# Designing an antibody Fv against a Pseudonocardiales ABATE domain-containing protein

Target, an ABATE domain-containing protein from Pseudonocardiales: MTSARGAEFVLLGGRPSLDIVATLGRRHTAAPVERVPDPESFARWLLAAGVLQEPAAVSDPQLLGARTLRESIYGAIRASMDARAADQAALDVVNSYARRPDLPPQLYDDGGALQVAPGEVGEPVAAALATIARDAVHLLGGPQARRIKRCDHPDCSTLFVDETQAARRRWCSMERCGNQIKVAGYRRRRPT

Starting Fv (heavy chain H: and light chain L:, each numbered sequentially; target residues carry no prefix): VH: EVQLVQSGAEVKKPGESLKISCKGSGYDYGVFLIGWVRQMPGEGLEWLGIIEYYSKPAKYSPSFQGQVTISVDKSINTAYLHWSSLKASDTAMYFCARVIILDLSRDQPVMFPLPWGQGTLVTVSS VL: EIQMTQSPSTLSASVGDRVTITCRASQSIGDALAWYQQKPGKAPKLLIYKADNLYSGVPSRFSASGSGTEFTLTISGLQPDDFATYYCQQSEDLTIAFGQGTKVEIK

Backbone model:
Amino acid sequence: MTSARGAEFVLLGGRPSLDIVATLGRRHTAAPVERVPDPESFARWLLAAGVLQEPAAVSDPQLLGARTLRESIYGAIRASMDARAADQAALDVVNSYARRPDLPPQLYDDGGALQVAPGEVGEPVAAALATIARDAVHLLGGPQARRIKRCDHPDCSTLFVDETQAARRRWCSMERCGNQIKVAGYRRRRPT
Amino acid sequence: EVQLVQSGAEVKKPGESLKISCKGSGYDYGVFLIGWVRQMPGEGLEWLGIIEYYSKPAKYSPSFQGQVTISVDKSINTAYLHWSSLKASDTAMYFCARVIILDLSRDQPVMFPLPWGQGTLVTVSS
Amino acid sequence: EIQMTQSPSTLSASVGDRVTITCRASQSIGDALAWYQQKPGKAPKLLIYKADNLYSGVPSRFSASGSGTEFTLTISGLQPDDFATYYCQQSEDLTIAFGQGTKVEIK
């Protein structure tokens, strides 16, 4: 049983390329969940994921491109996890977005503490997609690729980087999936 | 690698209904967009339409609007092309394909079908 | 709607020949152009995408160029496996259209 519907998005990947993949939940089950079905929801996701700091209008072609990028990133991650050659079409999609101008990181002073935020650009949604694609390039081409795992909950398809020392993380989070499995196992062992 | 496997050849009479399938397999790269292409005997390739798996109804080529229905069953990664009442002029080879979208222009996406299914021959005769 | 015109419709050639096929768009499509090879009874196979990018596994004797309204596919050193029908395909604004095809026949 999932938590209450207060959370529109799953933001547990720790980076934007994993978080965009999580906008399609419960992959390959009987009831997949599309969390960005329209331009307005993708605009909200860009803010919620911290990719943009200000609202931006998303067009229908941009949404379609964003979901294609999402599926190409997912495919490349799965090929990497399975030690298979990636589909060249998926790599071409990722690279086509990654070569475009991205959101340049900027420093700002937040009450005496320096913070990072994305800079303003003339085409914020296109730059956001480039930023997400470049994050996928760094993830898949870097040392963290070997630490990508899928949540052990049978209905969950959330991917995350396991940064624990012994590589023992099994769940996207204990609150979302880990406790549900442990509670079900306990009840079966100790019927009242 | 992504593969699309279509249902087998069909021999039908005019007025009968038909639903042919396109099942995706071998993928962690989710099939997101499926298009359908018709090829009449001895003729070129004709685009029928495209469907997203999750949110929007199919978009049809204007010349095919209302003649066929494109649908999906996401739980089994299968797209369908179906006729409520076949005509002899529906005799053709039908291909499904995944559609890839690249971003070369914010207003002008580049789309191309890859991979293709093996094709389903539909023969409609009295 | 953007119209795609291929030339020639049919081309006779011998093994070893250099073959060029042209595709013309009725208005600019940038580099939103792909090329396919099709043999009778088989699905089309992608050769070139985005005007000039050779798809993985396609022999290097295939090449392509062009942008805007004029595009070419070239086969350098034609092989027996290359006798087939070739299609260009445009995509712009969620529409897809194919050229009418060019049949490459053995001379």

All structures and binding effects here were computed, and none was measured experimentally.

## Step 1: H:G30->N

The swap H:G30->N in CDR-H1 left predicted affinity essentially unchanged. Glycine had only grazed the target's E71, and asparagine added a glancing approach to L24, apparently too little to matter. The starting Fv remained the parent.

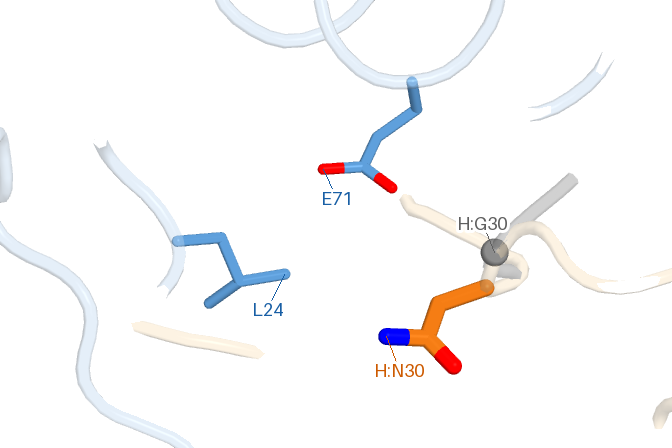
H:G30->N near target L24 and E71, with the old side chain gray, the new one orange and target residues blue. These views use one predicted model apiece and draw its polar contacts as dashes; the discussion ignores those that don't recur across predictions.

## Step 2: H:D103->P and H:P109->Y

Together, H:D103->P and H:P109->Y in CDR-H3 were predicted to strengthen binding. Aspartate had rested against Y97, whereas proline fitted against S96, Y97 and R100. At H:109, where proline had made no lasting contact, tyrosine reached P61. Elsewhere, the H:K56 salt bridge to D60 and the L:L94 contact with L64 disappeared.

Proline restricts the backbone and spares the cost of partly burying a charge, while tyrosine offers a broad face to a target proline. Either could have helped, and both were carried into the new parent.

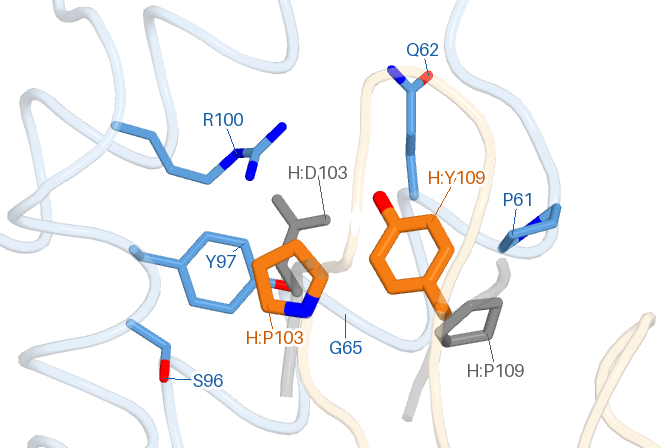
H:D103->P and H:P109->Y with target P61, Q62, S96, Y97 and R100.

## Step 3: H:D28->T and L:Y49->M

Predicted affinity held steady with H:D28->T in CDR-H1 and L:Y49->M in the framework. Threonine gave up the aspartate's salt bridge to R78, but H:Y29 gained a hydrogen bond to that arginine and H:Y27 one to the A79 backbone, perhaps compensating. Methionine, like tyrosine, only brushed D92. Neither swap was kept.

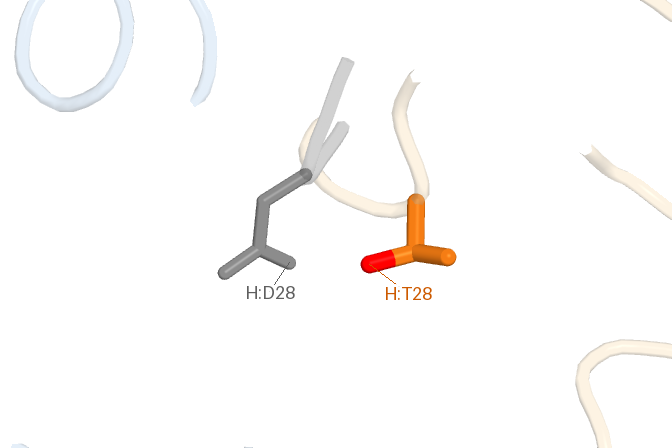
H:D28->T, with the old binder laid onto the new pose and no target residue close enough to draw.

## Step 4: H:Y54->F and L:Y49->L

Pairing H:Y54->F in CDR-H2 with L:Y49->L made little difference to predicted binding. The heavy-chain ring stayed against L24 but slipped from P32, leucine lost the faint contact with D92, and H:Y27 gained a hydrogen bond to R84. The parent stood, and L:49 again looked peripheral.

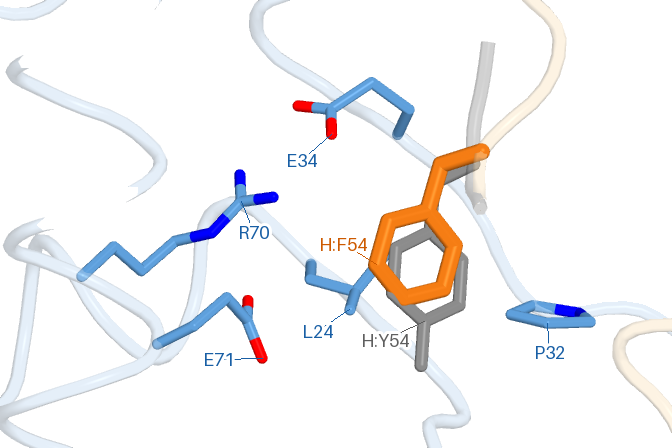
H:Y54->F with target L24, P32, E34, R70 and E71.

## Step 5: H:Y54->F and H:P103->E

With H:Y54->F and H:P103->E, predicted affinity fell sharply. Phenylalanine behaved as before. Glutamate kept Y97 but lost S96 and R100, and the H:S105 backbone no longer hydrogen-bonded to R100. Since phenylalanine had just been tolerated, the likelier cause was replacing a compact, rigid ring with a flexible acid. Both swaps were dropped.

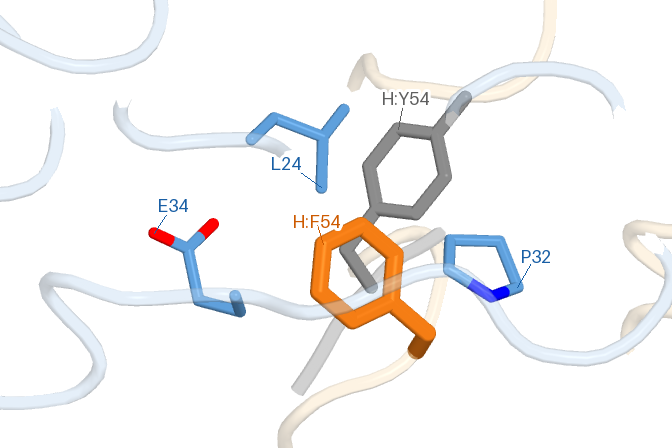
H:Y54->F beside target L24, P32 and E34.

## Step 6: H:Y54->S and L:Y55->F

The combination of H:Y54->S and L:Y55->F, the latter in CDR-L2, was predicted to weaken binding. Serine was too short for the L24 and P32 loop surface, and H:K74 also left P32. L:55 stayed in marginal contact with A89 and D92. New contacts elsewhere with V93, Q62 and Q88 did not rescue the pair. Losing the ring may have contributed, but the swaps were not separated, and neither was retained.

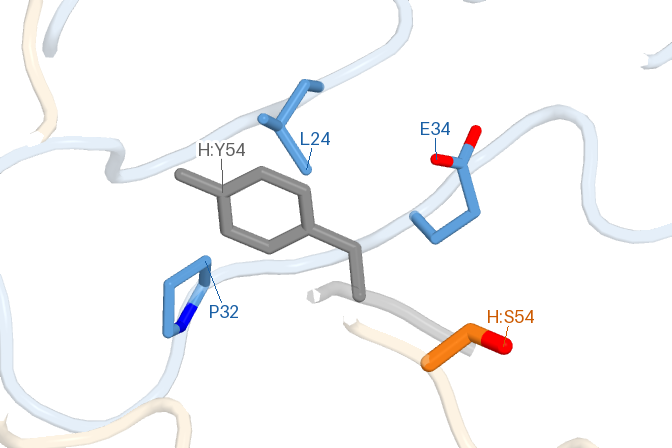
H:Y54->S with target L24, P32 and E34.

## Step 7: H:G30->P

H:G30->P had no appreciable effect on predicted affinity. Glycine had skimmed E71 and Y74, and proline skimmed only E71. With asparagine also tolerated, this position seemed not to need glycine's flexibility. The parent was unchanged.

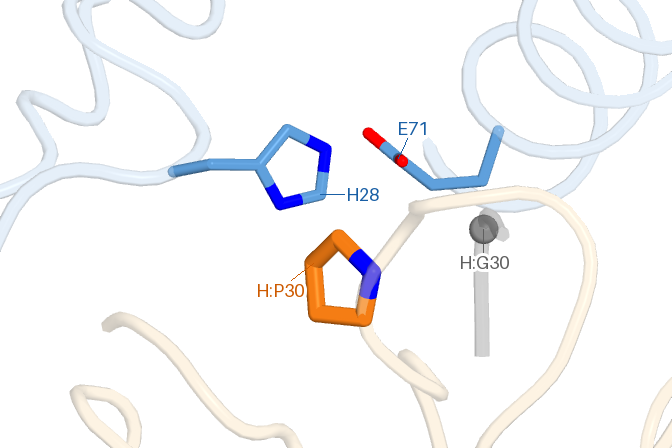
H:G30->P near target H28 and E71, with the old binder laid onto the new pose.

## Step 8: H:L102->W

The swap H:L102->W in CDR-H3 lowered predicted affinity. Tryptophan retained the leucine's contact with V93 and extended to D92, while L:L94 shifted from P61 to L64. The added contact does not explain the decline, though a bulky indole may have sat awkwardly against this helix. Leucine stayed.

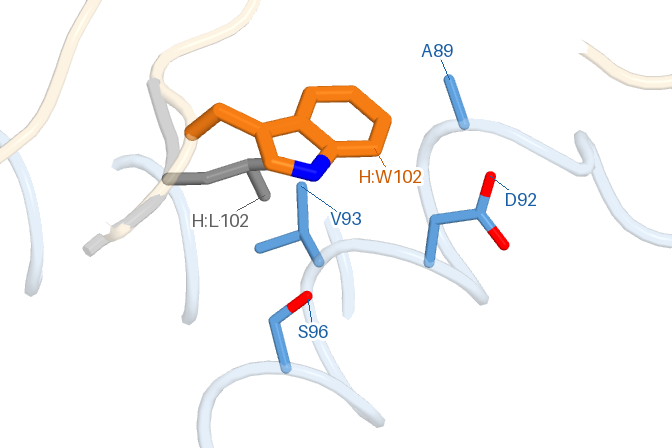
H:L102->W against target A89, D92, V93 and S96.

## Step 9: H:R106->A

Predicted affinity rose with H:R106->A in CDR-H3. Alanine still touched E123 but gave up the arginine's salt bridge to it. The H:S105 backbone bond to R100 and the H:K74 contact with P32 also went, so the contacts alone do not explain the gain.

In the starting model this arginine had lain close to the target's R100. Removing it may have relieved repulsion, or avoided the cost of ordering a long side chain. This design became the parent.

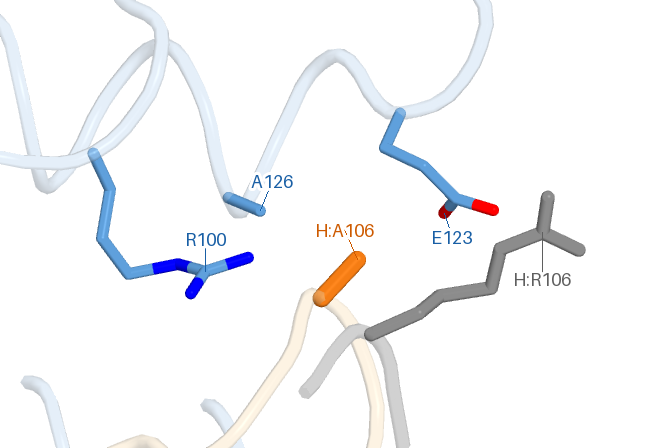
H:R106->A with target R100, E123 and A126.

## Step 10: H:D107->K and L:Y55->F

Introducing H:D107->K in CDR-H3 alongside L:Y55->F left predicted binding about the same. Lysine formed a salt bridge to E123 where aspartate had made no stable contact. Phenylalanine drew away from D92, and H:F32 lost L64. As in step 9, pairing a charge with E123 brought no evident advantage. Neither swap went forward.

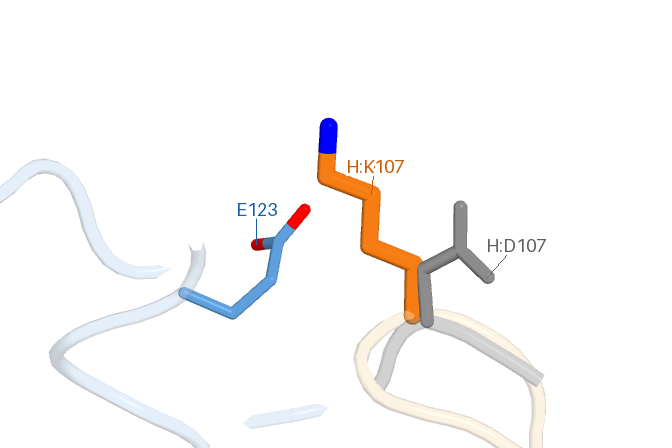
H:D107->K beside target E123.

## Step 11: H:Y54->F

On its own, H:Y54->F was predicted to neither strengthen nor weaken binding. Phenylalanine covered L24 and P32 just as tyrosine had, so the hydroxyl appeared dispensable. This further implicated H:P103->E in step 5. The parent kept its tyrosine.

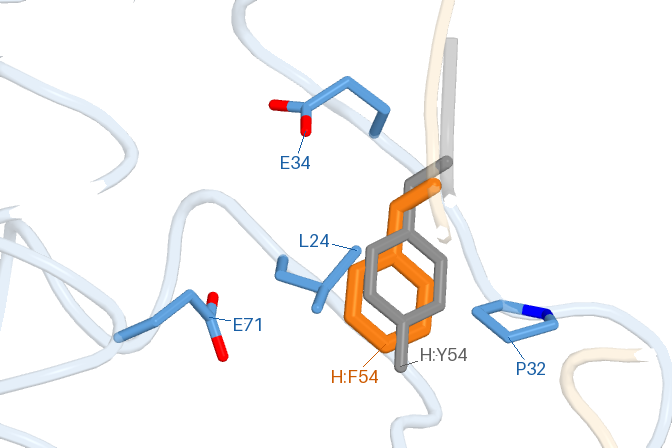
H:Y54->F with target L24, P32, E34 and E71.

## Step 12: H:I101->V and H:F112->Y

Predicted affinity hardly moved with the CDR-H3 swaps H:I101->V and H:F112->Y. Valine preserved the L64 contact, added G65, and made backbone hydrogen bonds with T68 and Y97. H:I100 gained V93, but H:L104 lost its backbone bond to R100. Neither aromatic at H:112 engaged the target. The contacts seemed to have been traded without net benefit, and the parent stood.

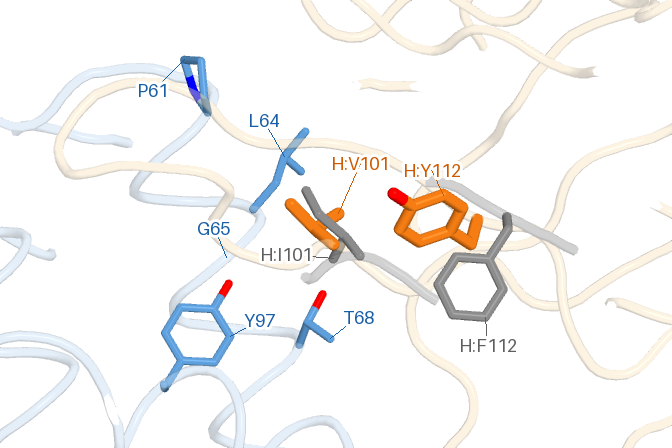
H:I101->V and H:F112->Y with target P61, L64, G65, T68 and Y97.

## Step 13: H:F32->V and H:Y54->S

Swapping in H:F32->V in CDR-H1 together with H:Y54->S produced no clear change in predicted binding. Phenylalanine had spanned L64, R67, T68 and E71, whereas valine held only R67. Serine again abandoned L24 and P32, and H:I100 left A89.

New contacts may have compensated: H:L102 with S96, L:Y55 with Q88, and a hydrogen bond from L:Y49 to D92. Neither heavy-chain ring was therefore indispensable, and step 6 could not be blamed simply on serine. The pair was not adopted.

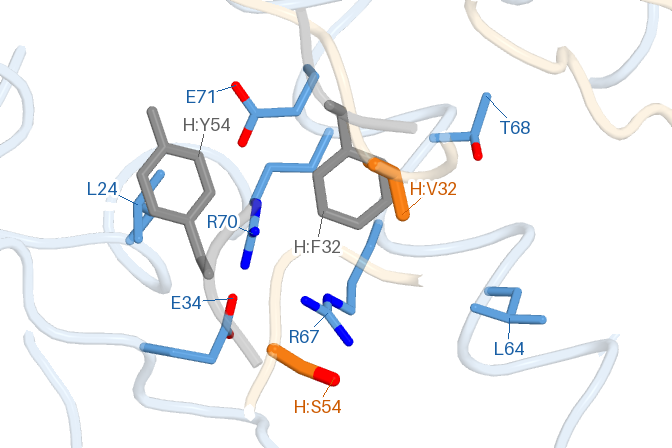
H:F32->V and H:Y54->S with target L24, E34, L64, R67, T68 and E71.

## Step 14: H:S105->L and L:Y55->R

H:S105->L in CDR-H3, combined with L:Y55->R, was predicted to weaken binding. Serine had grazed R100, and leucine bonded to it through the backbone. Arginine lost the tyrosine's light contact with D92 and formed no salt bridge, while H:D28 gained a hydrogen bond to target H28. These changes offered no clear cause, and both swaps were discarded.

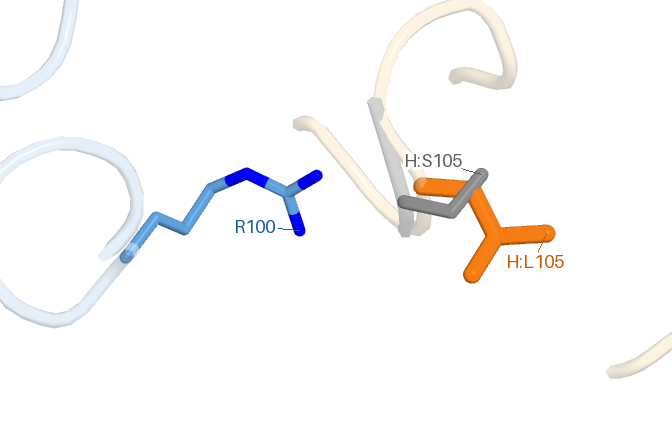
H:S105->L beside target R100.

## Step 15: H:E52->N and H:I100->V

Predicted affinity fell with H:E52->N in CDR-H2 and H:I100->V in CDR-H3. Glutamate had lain against L64 and formed a salt bridge with R67, which the shorter, neutral asparagine scarcely reached. Valine loosened the isoleucine's fit against A89 and only brushed V93. Either loss could account for the result, and the parent kept both residues.

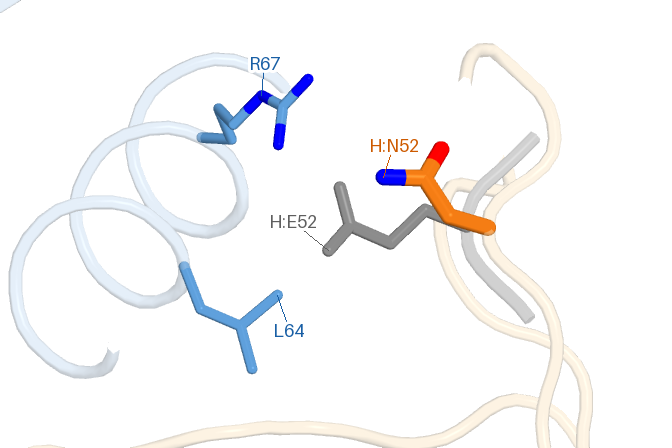
H:E52->N with target L64 and R67.

## Step 16: H:Y29->H and H:S55->L

The swaps H:Y29->H in CDR-H1 and H:S55->L in CDR-H2 left predicted affinity level. Histidine exchanged the tyrosine's contacts with Y74, G75 and D87 for one with R78. Leucine could not replace serine's hydrogen bond to R67 but settled against E34 and P37, and H:F32 lost L64. Gains and losses may have balanced, and neither swap was kept.

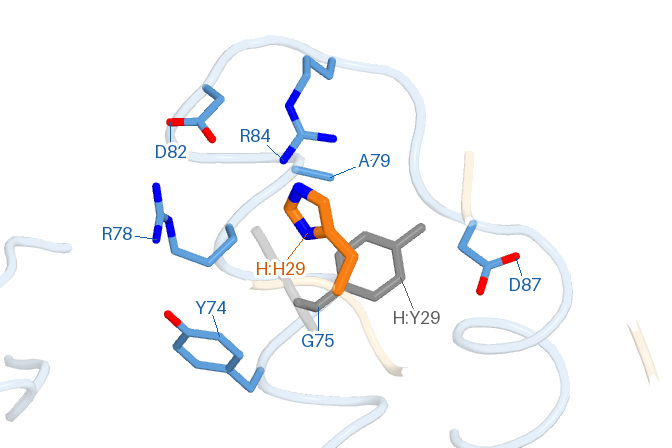
H:Y29->H with target Y74, G75, R78, R84 and D87.

## Step 17: H:P103->E and H:Y109->A

With H:P103->E and H:Y109->A, predicted binding weakened greatly. Glutamate formed a salt bridge with R100 but lost the proline's contacts with S96 and Y97, and alanine vacated P61 and Q62. H:L102 picked up S96, while H:F32 left L64 and H:A106 left E123.

The pair removed both side chains introduced in step 2, so their shares remained uncertain. Still, both designs with glutamate at H:103 had fared much worse than their parents. Neither swap was kept.

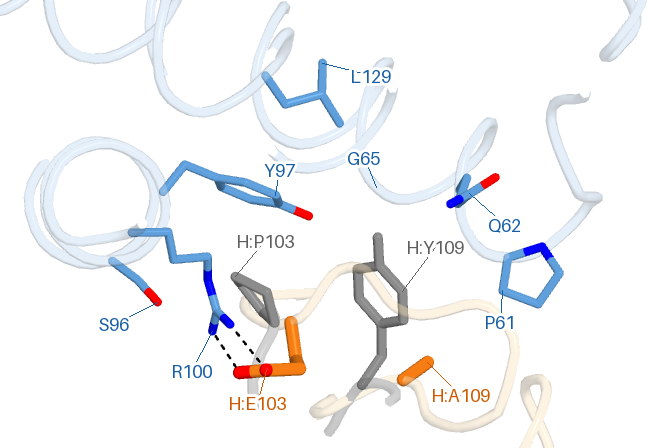
H:P103->E and H:Y109->A with target P61, Q62, S96, Y97 and R100.

## The resulting design

The best design came from step 9 and carried H:D103->P, H:P109->Y and H:R106->A, all in CDR-H3. Its modelled interface was confident, and it was predicted to bind far more strongly than the starting Fv.

Final Fv: VH: EVQLVQSGAEVKKPGESLKISCKGSGYDYGVFLIGWVRQMPGEGLEWLGIIEYYSKPAKYSPSFQGQVTISVDKSINTAYLHWSSLKASDTAMYFCARVIILPLSADQYVMFPLPWGQGTLVTVSS VL: EIQMTQSPSTLSASVGDRVTITCRASQSIGDALAWYQQKPGKAPKLLIYKADNLYSGVPSRFSASGSGTEFTLTISGLQPDDFATYYCQQSEDLTIAFGQGTKVEIK

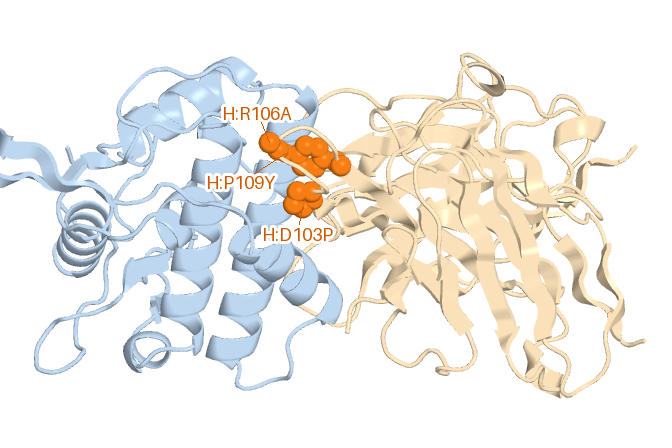
The final complex, with the target pale blue, the binder pale orange and side chains that differ from the start as orange spheres.

## What this target wants from a binder

The predictions favored a CDR-H3 that fitted closely through mostly nonpolar side chains. The strongest case was for proline at H:103 against S96, Y97 and R100, accompanied by tyrosine at H:109 against P61 and Q62. Alanine was preferred to arginine at H:106 beside E123, and leucine to tryptophan at H:102 against V93.

They also supported keeping H:E52 opposite R67 and H:I100 against A89, though these were only changed together. H:L33 against L64 and the H:R98 salt bridge to D87 were present in the first and final models but never tested. H:101 accepted either isoleucine or valine against L64. The aromatics at H:29, H:32 and H:54 covered target surface but could be replaced in some combinations, and H:30 and L:49 were permissive.

Above all, the predictions argued against glutamate at H:103, and against valuing a salt bridge for its own sake: those to R100 and E123 brought no evident benefit.